Reading a minibinder's interface with a recombinase, one swap at a time

The starting design is a helical minibinder of 89 residues that lays its second helix along a recombinase family protein from the Rhizobium/Agrobacterium group. All structures and binding effects described here are model predictions, and experiments might show something different.

Target sequence: MRPLGPIRAFLYARSASDKQIALAANANKQLQHLRAYAQKRSCIVIGEACDAAKSANRLSRPGLTMVMSGATCTPPTFDLLLATNPSRLARDFDLFETIVARLTKAGIKIGFAELSAELDGLDDMQEKLLAYHSWKQGGYSEER

Starting binder sequence: SAQDEKDKARIKKMANLLLAVLEKRGHRKIHHELQAIMDDAAQDDDSDPLETLQDIVDLLEKYKDVDPVLKIALKEFRRFFNKVRRRRQ

In silico complex, binder last:
């Protein structure tokens, strides 16, 4: 984490549609929302990427590959990954956990614009994301 | 179509009830996957409610043995899936 500079955000979108016109519109709506969110939080946007709907269950997809490339640089090229909601990262929960684990290992924080204004701090967003992933070990029912 | 929008609204109502139950019972994995189906449907104005229903039925079939509530939900979503499918014949 860079202690004294502005937070460097990378914006990620995943379209719900593979139709060419709808794909662009869906991705643009997400990115527009994320740009406004980043500005409200005084982040600078250093990159944006998006993926098509058909790639939702694959780790190897063009937009996410751009994200991971920046995250795994030495030093990383950004501090915070922003997406509209968790399902933009993956529909499958196990893949979602894999993506989050890789970003966290690389020191990248993750924020979701739709979670609410109550997640104002970047550290608060990361803590709630980590709590979200660990709650099943706190005595909840099995998910099978 | 106007009928499709009515069908989407009913799917959303049914799914929101199930999401609340899944949250209360601590089924985070299933909750995430159901929410993801609904998120994709909401972002695509041209989404087909029959495809959304099929995705939900497939999800519930995958997890039906995890909690009895999921078998109940599966039955209700299958009923509505069949209703929508028959209307299109």
């Amino acid at each position: 984490m860079r202690p004294l500079g502005p937070i460097r955000a990378f914006l990620y979108a995943r379209s719900a549609s593979d139709k060419q016109i709808a794909l662009a519109a869906n991705a643009n709506k997400q990115l527009q929302h994320l740009r406004a969110y980043a500005q409200k939080r005084s982040c600078i946007v250093i990159g944006e990427a998006c993926d098509a709907a058909k790639s939702a269950n694959r780790l190897s997809r063009p937009g996410l590959t751009m994200v991971m490339s920046g995250a795994t640089c030495t030093p990383p090229t950004f501090d915070l990954l922003l997406a509209t909601n968790p399902s933009r990262l993956a529909r499958d929960f196990d893949l979602f956990e894999t993506i989050v684990a890789r970003l966290t290992k690389a020191g990248i924080k993750i924020g979701f614009a739709e979670l609410s204004a109550e997640l104002d701090g970047l550290d608060d967003m990361q803590e709630k994301l980590l709590a979200y992933h660990s709650w099943k070990q706190g005595g909840y029912s099995e998910e099978r | 179509s106007a009928q499709d929008e009515k069908d989407k609204a009913r799917i959303k109502k049914m799914a929101n009830l199930l999401l609340a139950v899944l949250e209360k019972r601590g089924h985070r994995k299933i909750h995430h996957e159901l929410q993801a189906i609904m998120d994709d449907a909401a972002q695509d104005d041209d989404s087909d409610p029959l495809e959304t229903l099929q995705d939900i039925v497939d999800l519930l079939e995958k997890y039906k043995d995890v909690d009895p509530v999921l078998k109940i939900a599966l039955k209700e979503f299958r009923r509505f899936f069949n209703k929508v499918r028959r209307r299109r014949q």

Near the beginning of that helix, the binder's K29, H32 and E33 gather around the target's F93, and K29 also forms a salt bridge with the target's D94. Farther along, the binder's A36 rests against the target's S87 and R91, and the binder's D40 pairs with the target's R14, R88 and R91. The binder's Q43 reaches the target's N26, Q30 and R88. From the third helix, the binder's D55 adds a salt bridge to the target's R91.

Each variant carries one swap in the binder and is compared with the baseline, meaning the best design so far. At first that is the starting design.

The I37Q variant is predicted to engage the target about as strongly as the baseline does. On the second helix, isoleucine only grazes the target's R91, and the polar glutamine does the same. The pose shifts and the binder's Q43 loses its hold on the target's R88, apparently at little net cost. The baseline keeps I37.

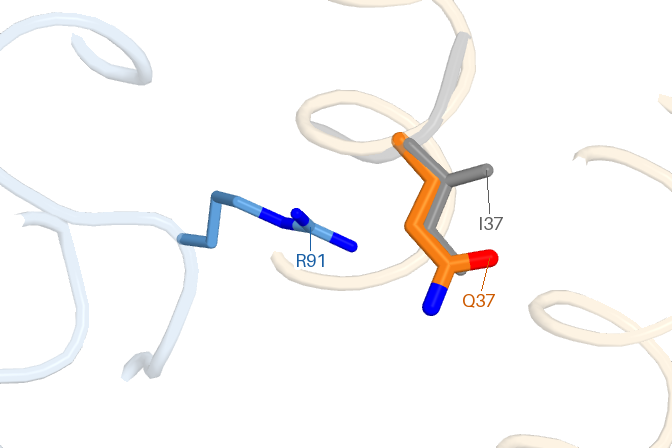
I37Q beside the target's R91, with the old binder laid onto the new pose, the old side chain in gray, the new one in orange and target residues in blue. These views use one predicted model apiece and draw its polar contacts as dashes; the text counts only contacts that most of the models share.

Versus the baseline, H31L is predicted to bind better. Histidine at this second-helix position has no steady partner, whereas leucine packs against the target's H133. The binder also settles differently: its L19 and the backbone of its A20 meet the target's Q137, and its R28 meets the target's Q126, though its Q43 stops packing on the target's R88. A nonpolar side chain against a histidine ring is a plausible source of the gain, but the new pose may contribute too. H31L joins the baseline.

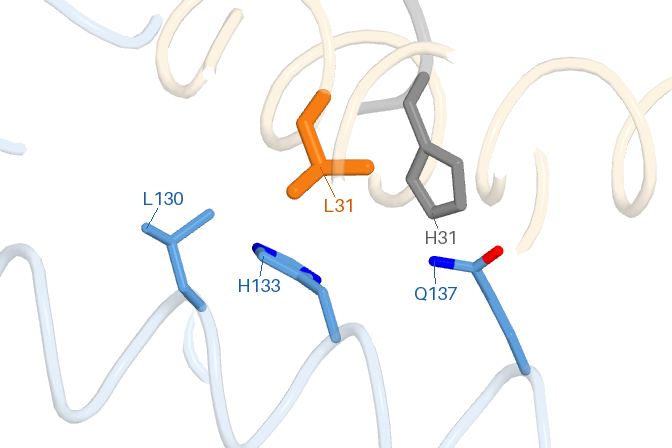
H31L with the target's L130, H133 and Q137.

For the E33L variant, the modelled interface binds far worse. The binder's E33 looks awkward, since it sits near the like charge of the target's D92. Yet it packs on the target's D92 and F93 and hydrogen bonds to the backbone of F93. Leucine cannot make that bond and only brushes this area, and the salt bridge from the binder's K62 to the target's D92 also disappears. The glutamate's contacts seem to be worth more than the repulsion costs, and E33 stays.

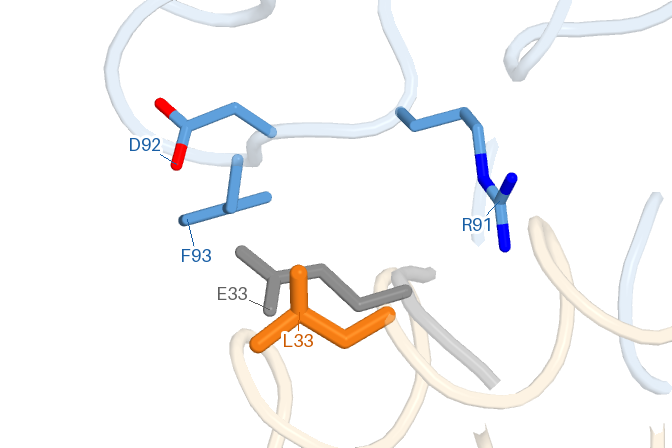
E33L with the target's R91, D92 and F93.

Predicted binding after A36E is sharply reduced. Alanine sits in the middle of the contact helix, against the target's S87 and R91. With glutamate there, the model cannot place the binder reliably, so there are no new contacts to read. An acid might seem a good match for the nearby arginines, but the likely problem is that it needs more room than alanine leaves. The swap is dropped.

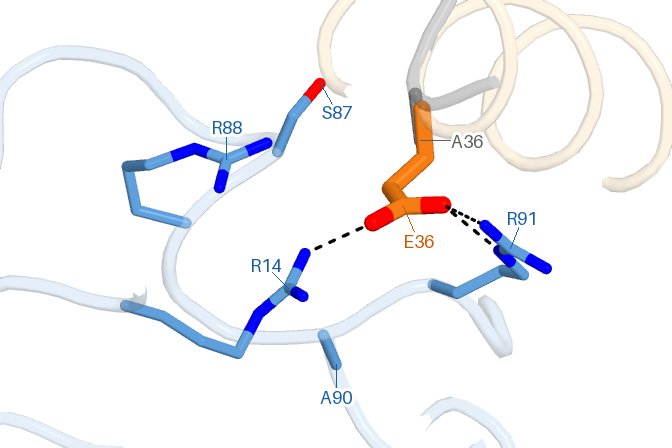
A36E with the target's R14, S87, R88, A90 and R91.

With R28N, the computed interaction is essentially undisturbed. In the current pose, this arginine early in the second helix packs on the target's F93 and Q126 and forms a salt bridge with its E97. The shorter, neutral asparagine gives up the bridge and makes only glancing contact, while the binder's E23 gains a hydrogen bond to the target's S134. Either that compensates or the bridge contributes little. The baseline retains R28.

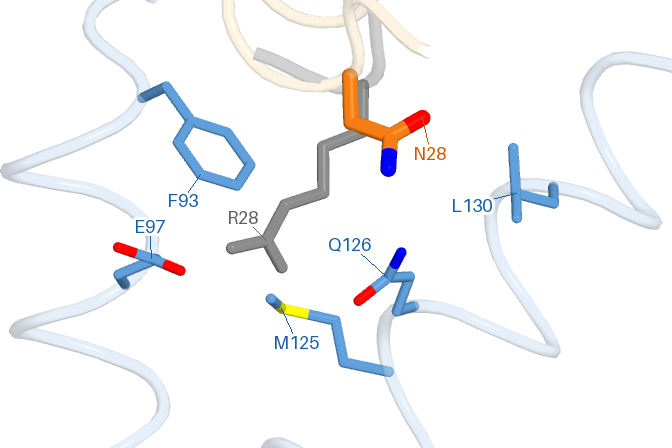
R28N with the target's F93, E97, M125, Q126 and L130.

The D40L variant is predicted to engage the target far less strongly than the baseline does. The aspartate, late in the second helix, forms salt bridges with the target's R14, R88 and R91 and packs on its A16. With leucine, no dependable pose emerges. Clustered arginines concentrate positive charge, so replacing their partner with a hydrocarbon probably removes an anchor for the whole helix. D40 is kept.

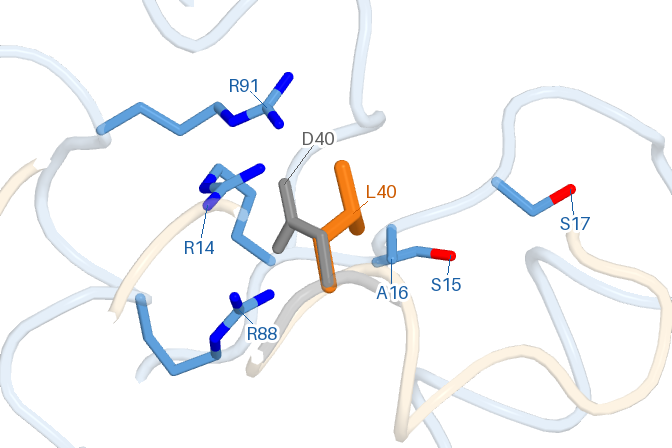
D40L laid onto the earlier design's pose, with the target's R14, S15, A16, S17, R88 and R91.

Versus the baseline, A36L is expected to bind far worse. Leucine keeps alanine's contacts with the target's S87 and R91 and extends to its P86 and F93. But the binder's H32 comes off the target's P86, and the links from the binder's A20 and R28 to the target's Q137 and Q126 vanish, although some contacts form elsewhere. Since both a charged and a nonpolar replacement fare badly, size is the likely common cause: a residue can touch more of the target while displacing its neighbors. Alanine remains.

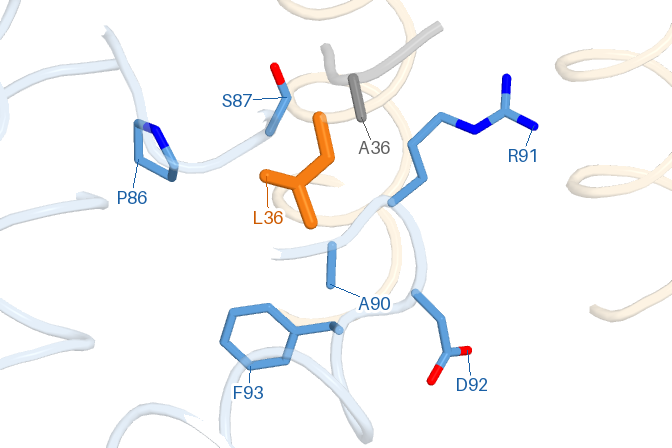
A36L with the target's P86, S87, A90, R91, D92 and F93.

For the E33W variant, the predicted interface binds much worse. Tryptophan packs on the target's R91 and D92 but loses the glutamate's packing and backbone hydrogen bond at the target's F93. The pose shifts, and the contacts with the target's Q137 and Q126 that arrived with H31L are lost. Leucine and tryptophan both remove the like-charge pairing and both forfeit the hydrogen bond, which suggests that the bond helps position the helix. E33 again stays.

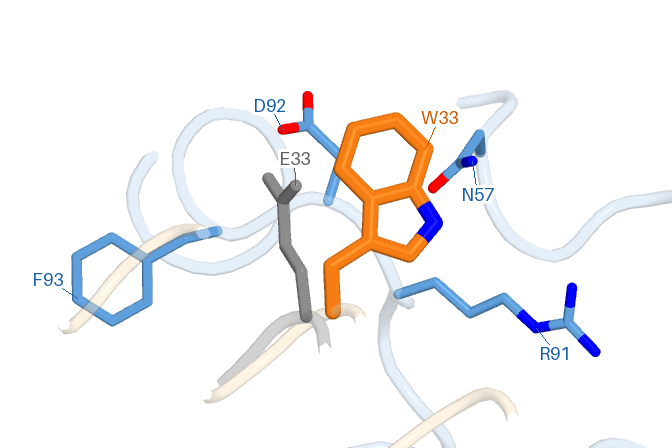
E33W with the target's N57, R91, D92 and F93.

Computed binding after Q43L is improved. By now the glutamine, at the end of the second helix, only packs on the target's A16. Leucine packs on the target's R88, and its backbone hydrogen bonds to the target's N26, restoring contacts seen in the starting design. The binder's D44 takes up packing on the target's A16, and its E23 bonds to the target's S134. Arginine has a hydrocarbon stem beneath its charged tip, which may explain why leucine suits this spot. Q43L is carried forward alongside H31L.

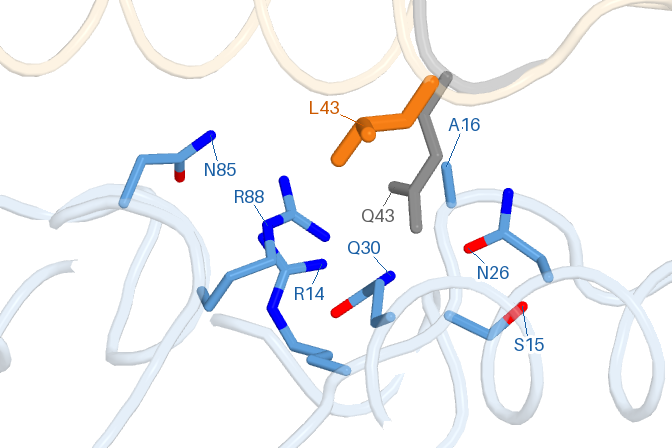
Q43L with the target's R14, S15, A16, N26, Q30, N85 and R88.

With N16S, the modelled interaction is about the same. On the first helix, asparagine packs against the target's Y140, and so does the smaller serine. Either small polar residue appears adequate here, and the baseline keeps N16.

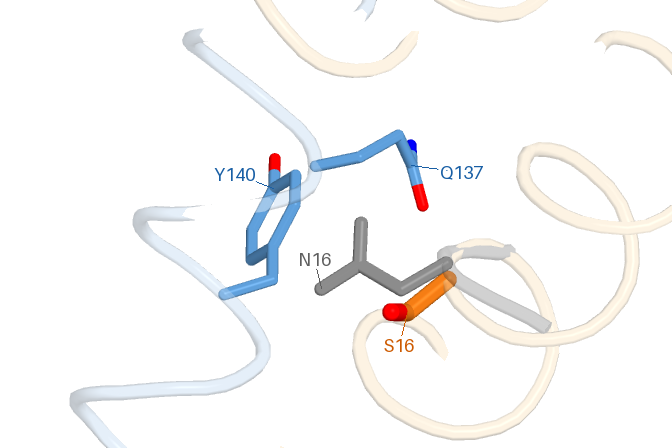
N16S with the target's Q137 and Y140.

The L19F variant is predicted to engage the target about as strongly as the baseline does. This first-helix leucine now only skims the target's Q137, while the larger phenylalanine packs against it. Elsewhere, the backbone of the binder's D46 gains a hydrogen bond to the target's K19, and the binder's R28 leaves the target's F93. These changes bring no clear net benefit, so the swap is not adopted.

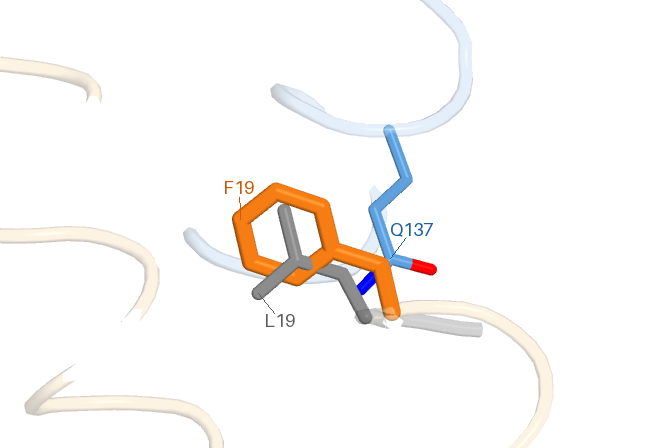
L19F with the target's Q137.

Versus the baseline, D46Y is expected to bind about equally well. The aspartate, in the loop after the second helix, has only a passing contact with the target's K19. Tyrosine packs on the target's A22, but the binder's K62 loses its salt bridge to the target's D92, and the binder's D39 comes near the like-charged E114 of the target. Small gains and losses may cancel, and D46 stays.

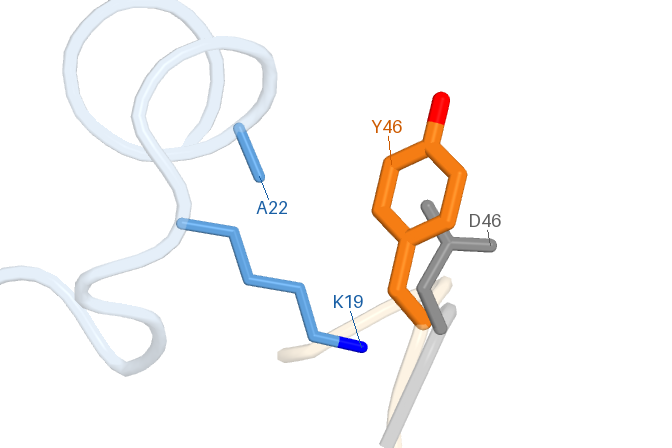
D46Y with the target's K19 and A22.

For the L19Y variant, the computed interface binds much as before. Tyrosine reaches farther than leucine, packing on the target's Q137 and Y140, while the binder's D44 loses contact with the target's A16. As with phenylalanine, extra aromatic surface earns nothing clear, perhaps because this edge of the interface is too exposed. L19 remains.

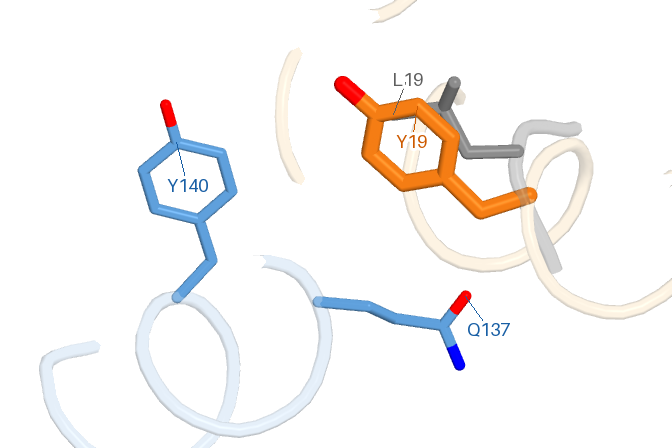
L19Y with the target's Q137 and Y140.

Predicted binding after H32E is reduced. The second-helix histidine lies against the target's P86, F93 and F96 and hydrogen bonds to the backbone of its A90. Glutamate keeps the contact with F93 but turns toward the target's L129 and H133, hydrogen bonding to the latter. The binder's Q35 and D39 also lose interactions with the target's K136 and S87, respectively. A charged group probably suits this largely nonpolar pocket less well than a ring does, and the swap is dropped.

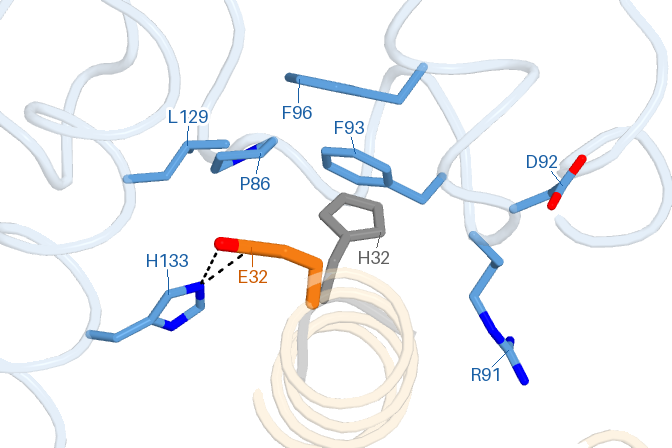
H32E with the target's P86, R91, D92, F93, F96, L129 and H133.

With H32F, the modelled interaction is reinforced. Phenylalanine preserves the histidine's packing on the target's P86, F93 and F96 and extends it to the target's L129. It gives up the hydrogen bond to the target's A90, and the binder's E23 loses its bond to the target's S134. Taken with the glutamate result, this suggests that filling the pocket with a nonpolar ring matters more than hydrogen bonding there. H32F enters the baseline.

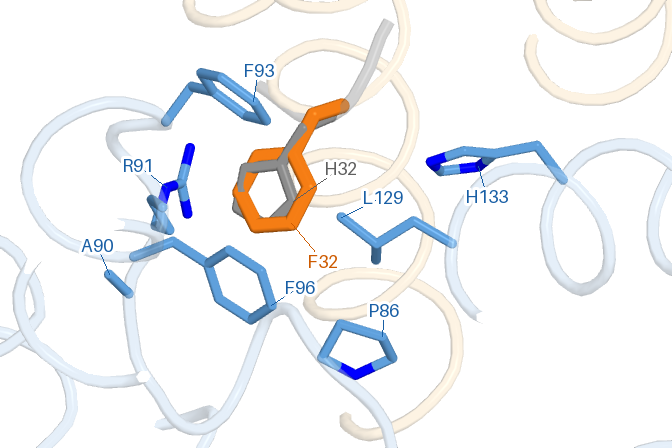
H32F with the target's P86, A90, R91, F93, F96, L129 and H133.

The E23V variant is predicted to engage the target about as strongly as the baseline does. The first-helix glutamate now lies just within reach of the target's S134 and Q137, and valine has no steady partner at all. The binder's Q35 gains packing on the target's Y132, while its A36 loses packing on the target's S87. Position 23 appears to contribute little, and E23 is left in place.

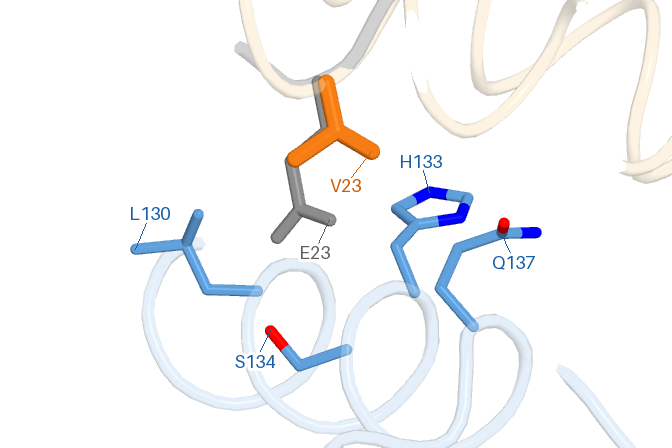
E23V with the target's L130, H133, S134 and Q137.

Versus the baseline, which now includes F32, L19F is again predicted to bind about equally well. Phenylalanine once more turns a light touch on the target's Q137 into packing, while the binder's A36 and D40 lose packing on the target's S87 and R91, respectively. The agreement across two backgrounds suggests that a larger side chain here offers little. The baseline keeps L19.

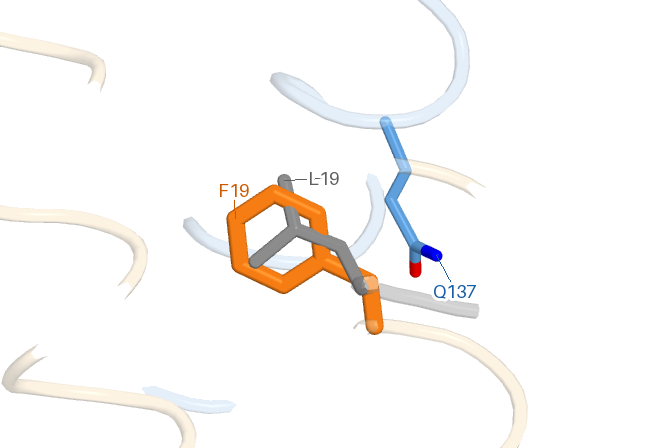
L19F with the target's Q137.

The best design overall is H31L/H32F/Q43L. It is predicted to bind far better than the starting design, and its interface is modelled with confidence.

Final binder sequence: SAQDEKDKARIKKMANLLLAVLEKRGHRKILFELQAIMDDAALDDDSDPLETLQDIVDLLEKYKDVDPVLKIALKEFRRFFNKVRRRRQ

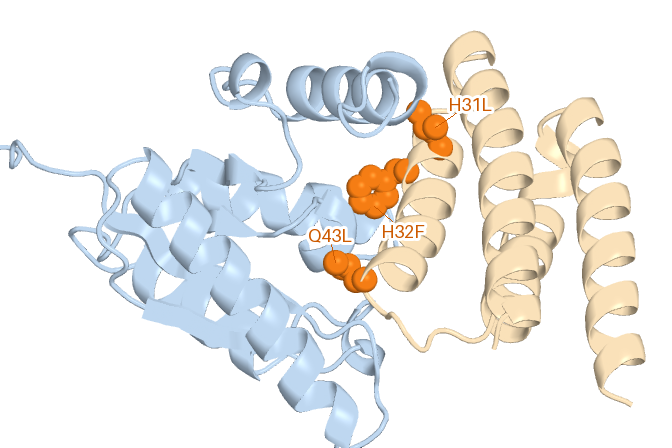
The final complex, with the target in pale blue, the binder in pale orange and the side chains that differ from the start as orange spheres.

For this target, the predictions favor an interface carried by the binder's second helix, with a different chemistry at each key position. They favor a nonpolar aromatic ring at 32, among the target's P86, F93, F96 and L129, and leucines at 31 and 43, against its H133 and R88. Between these, they favor glutamate at 33 to bond with the backbone of the target's F93, a small alanine at 36 against its S87 and R91, and aspartate at 40 to meet its R14, R88 and R91. The salt bridges from the binder's K29 and D55 to the target's D94 and R91 are present in both the starting and final designs, but no variant tests them.

The changes to avoid, according to the predictions, are added bulk at 36, hydrophobic replacements for the acids at 33 and 40, and a negative charge at 32. The swaps tried at binder positions 16, 19, 23, 28, 37 and 46 make little predicted difference, even when they add contacts.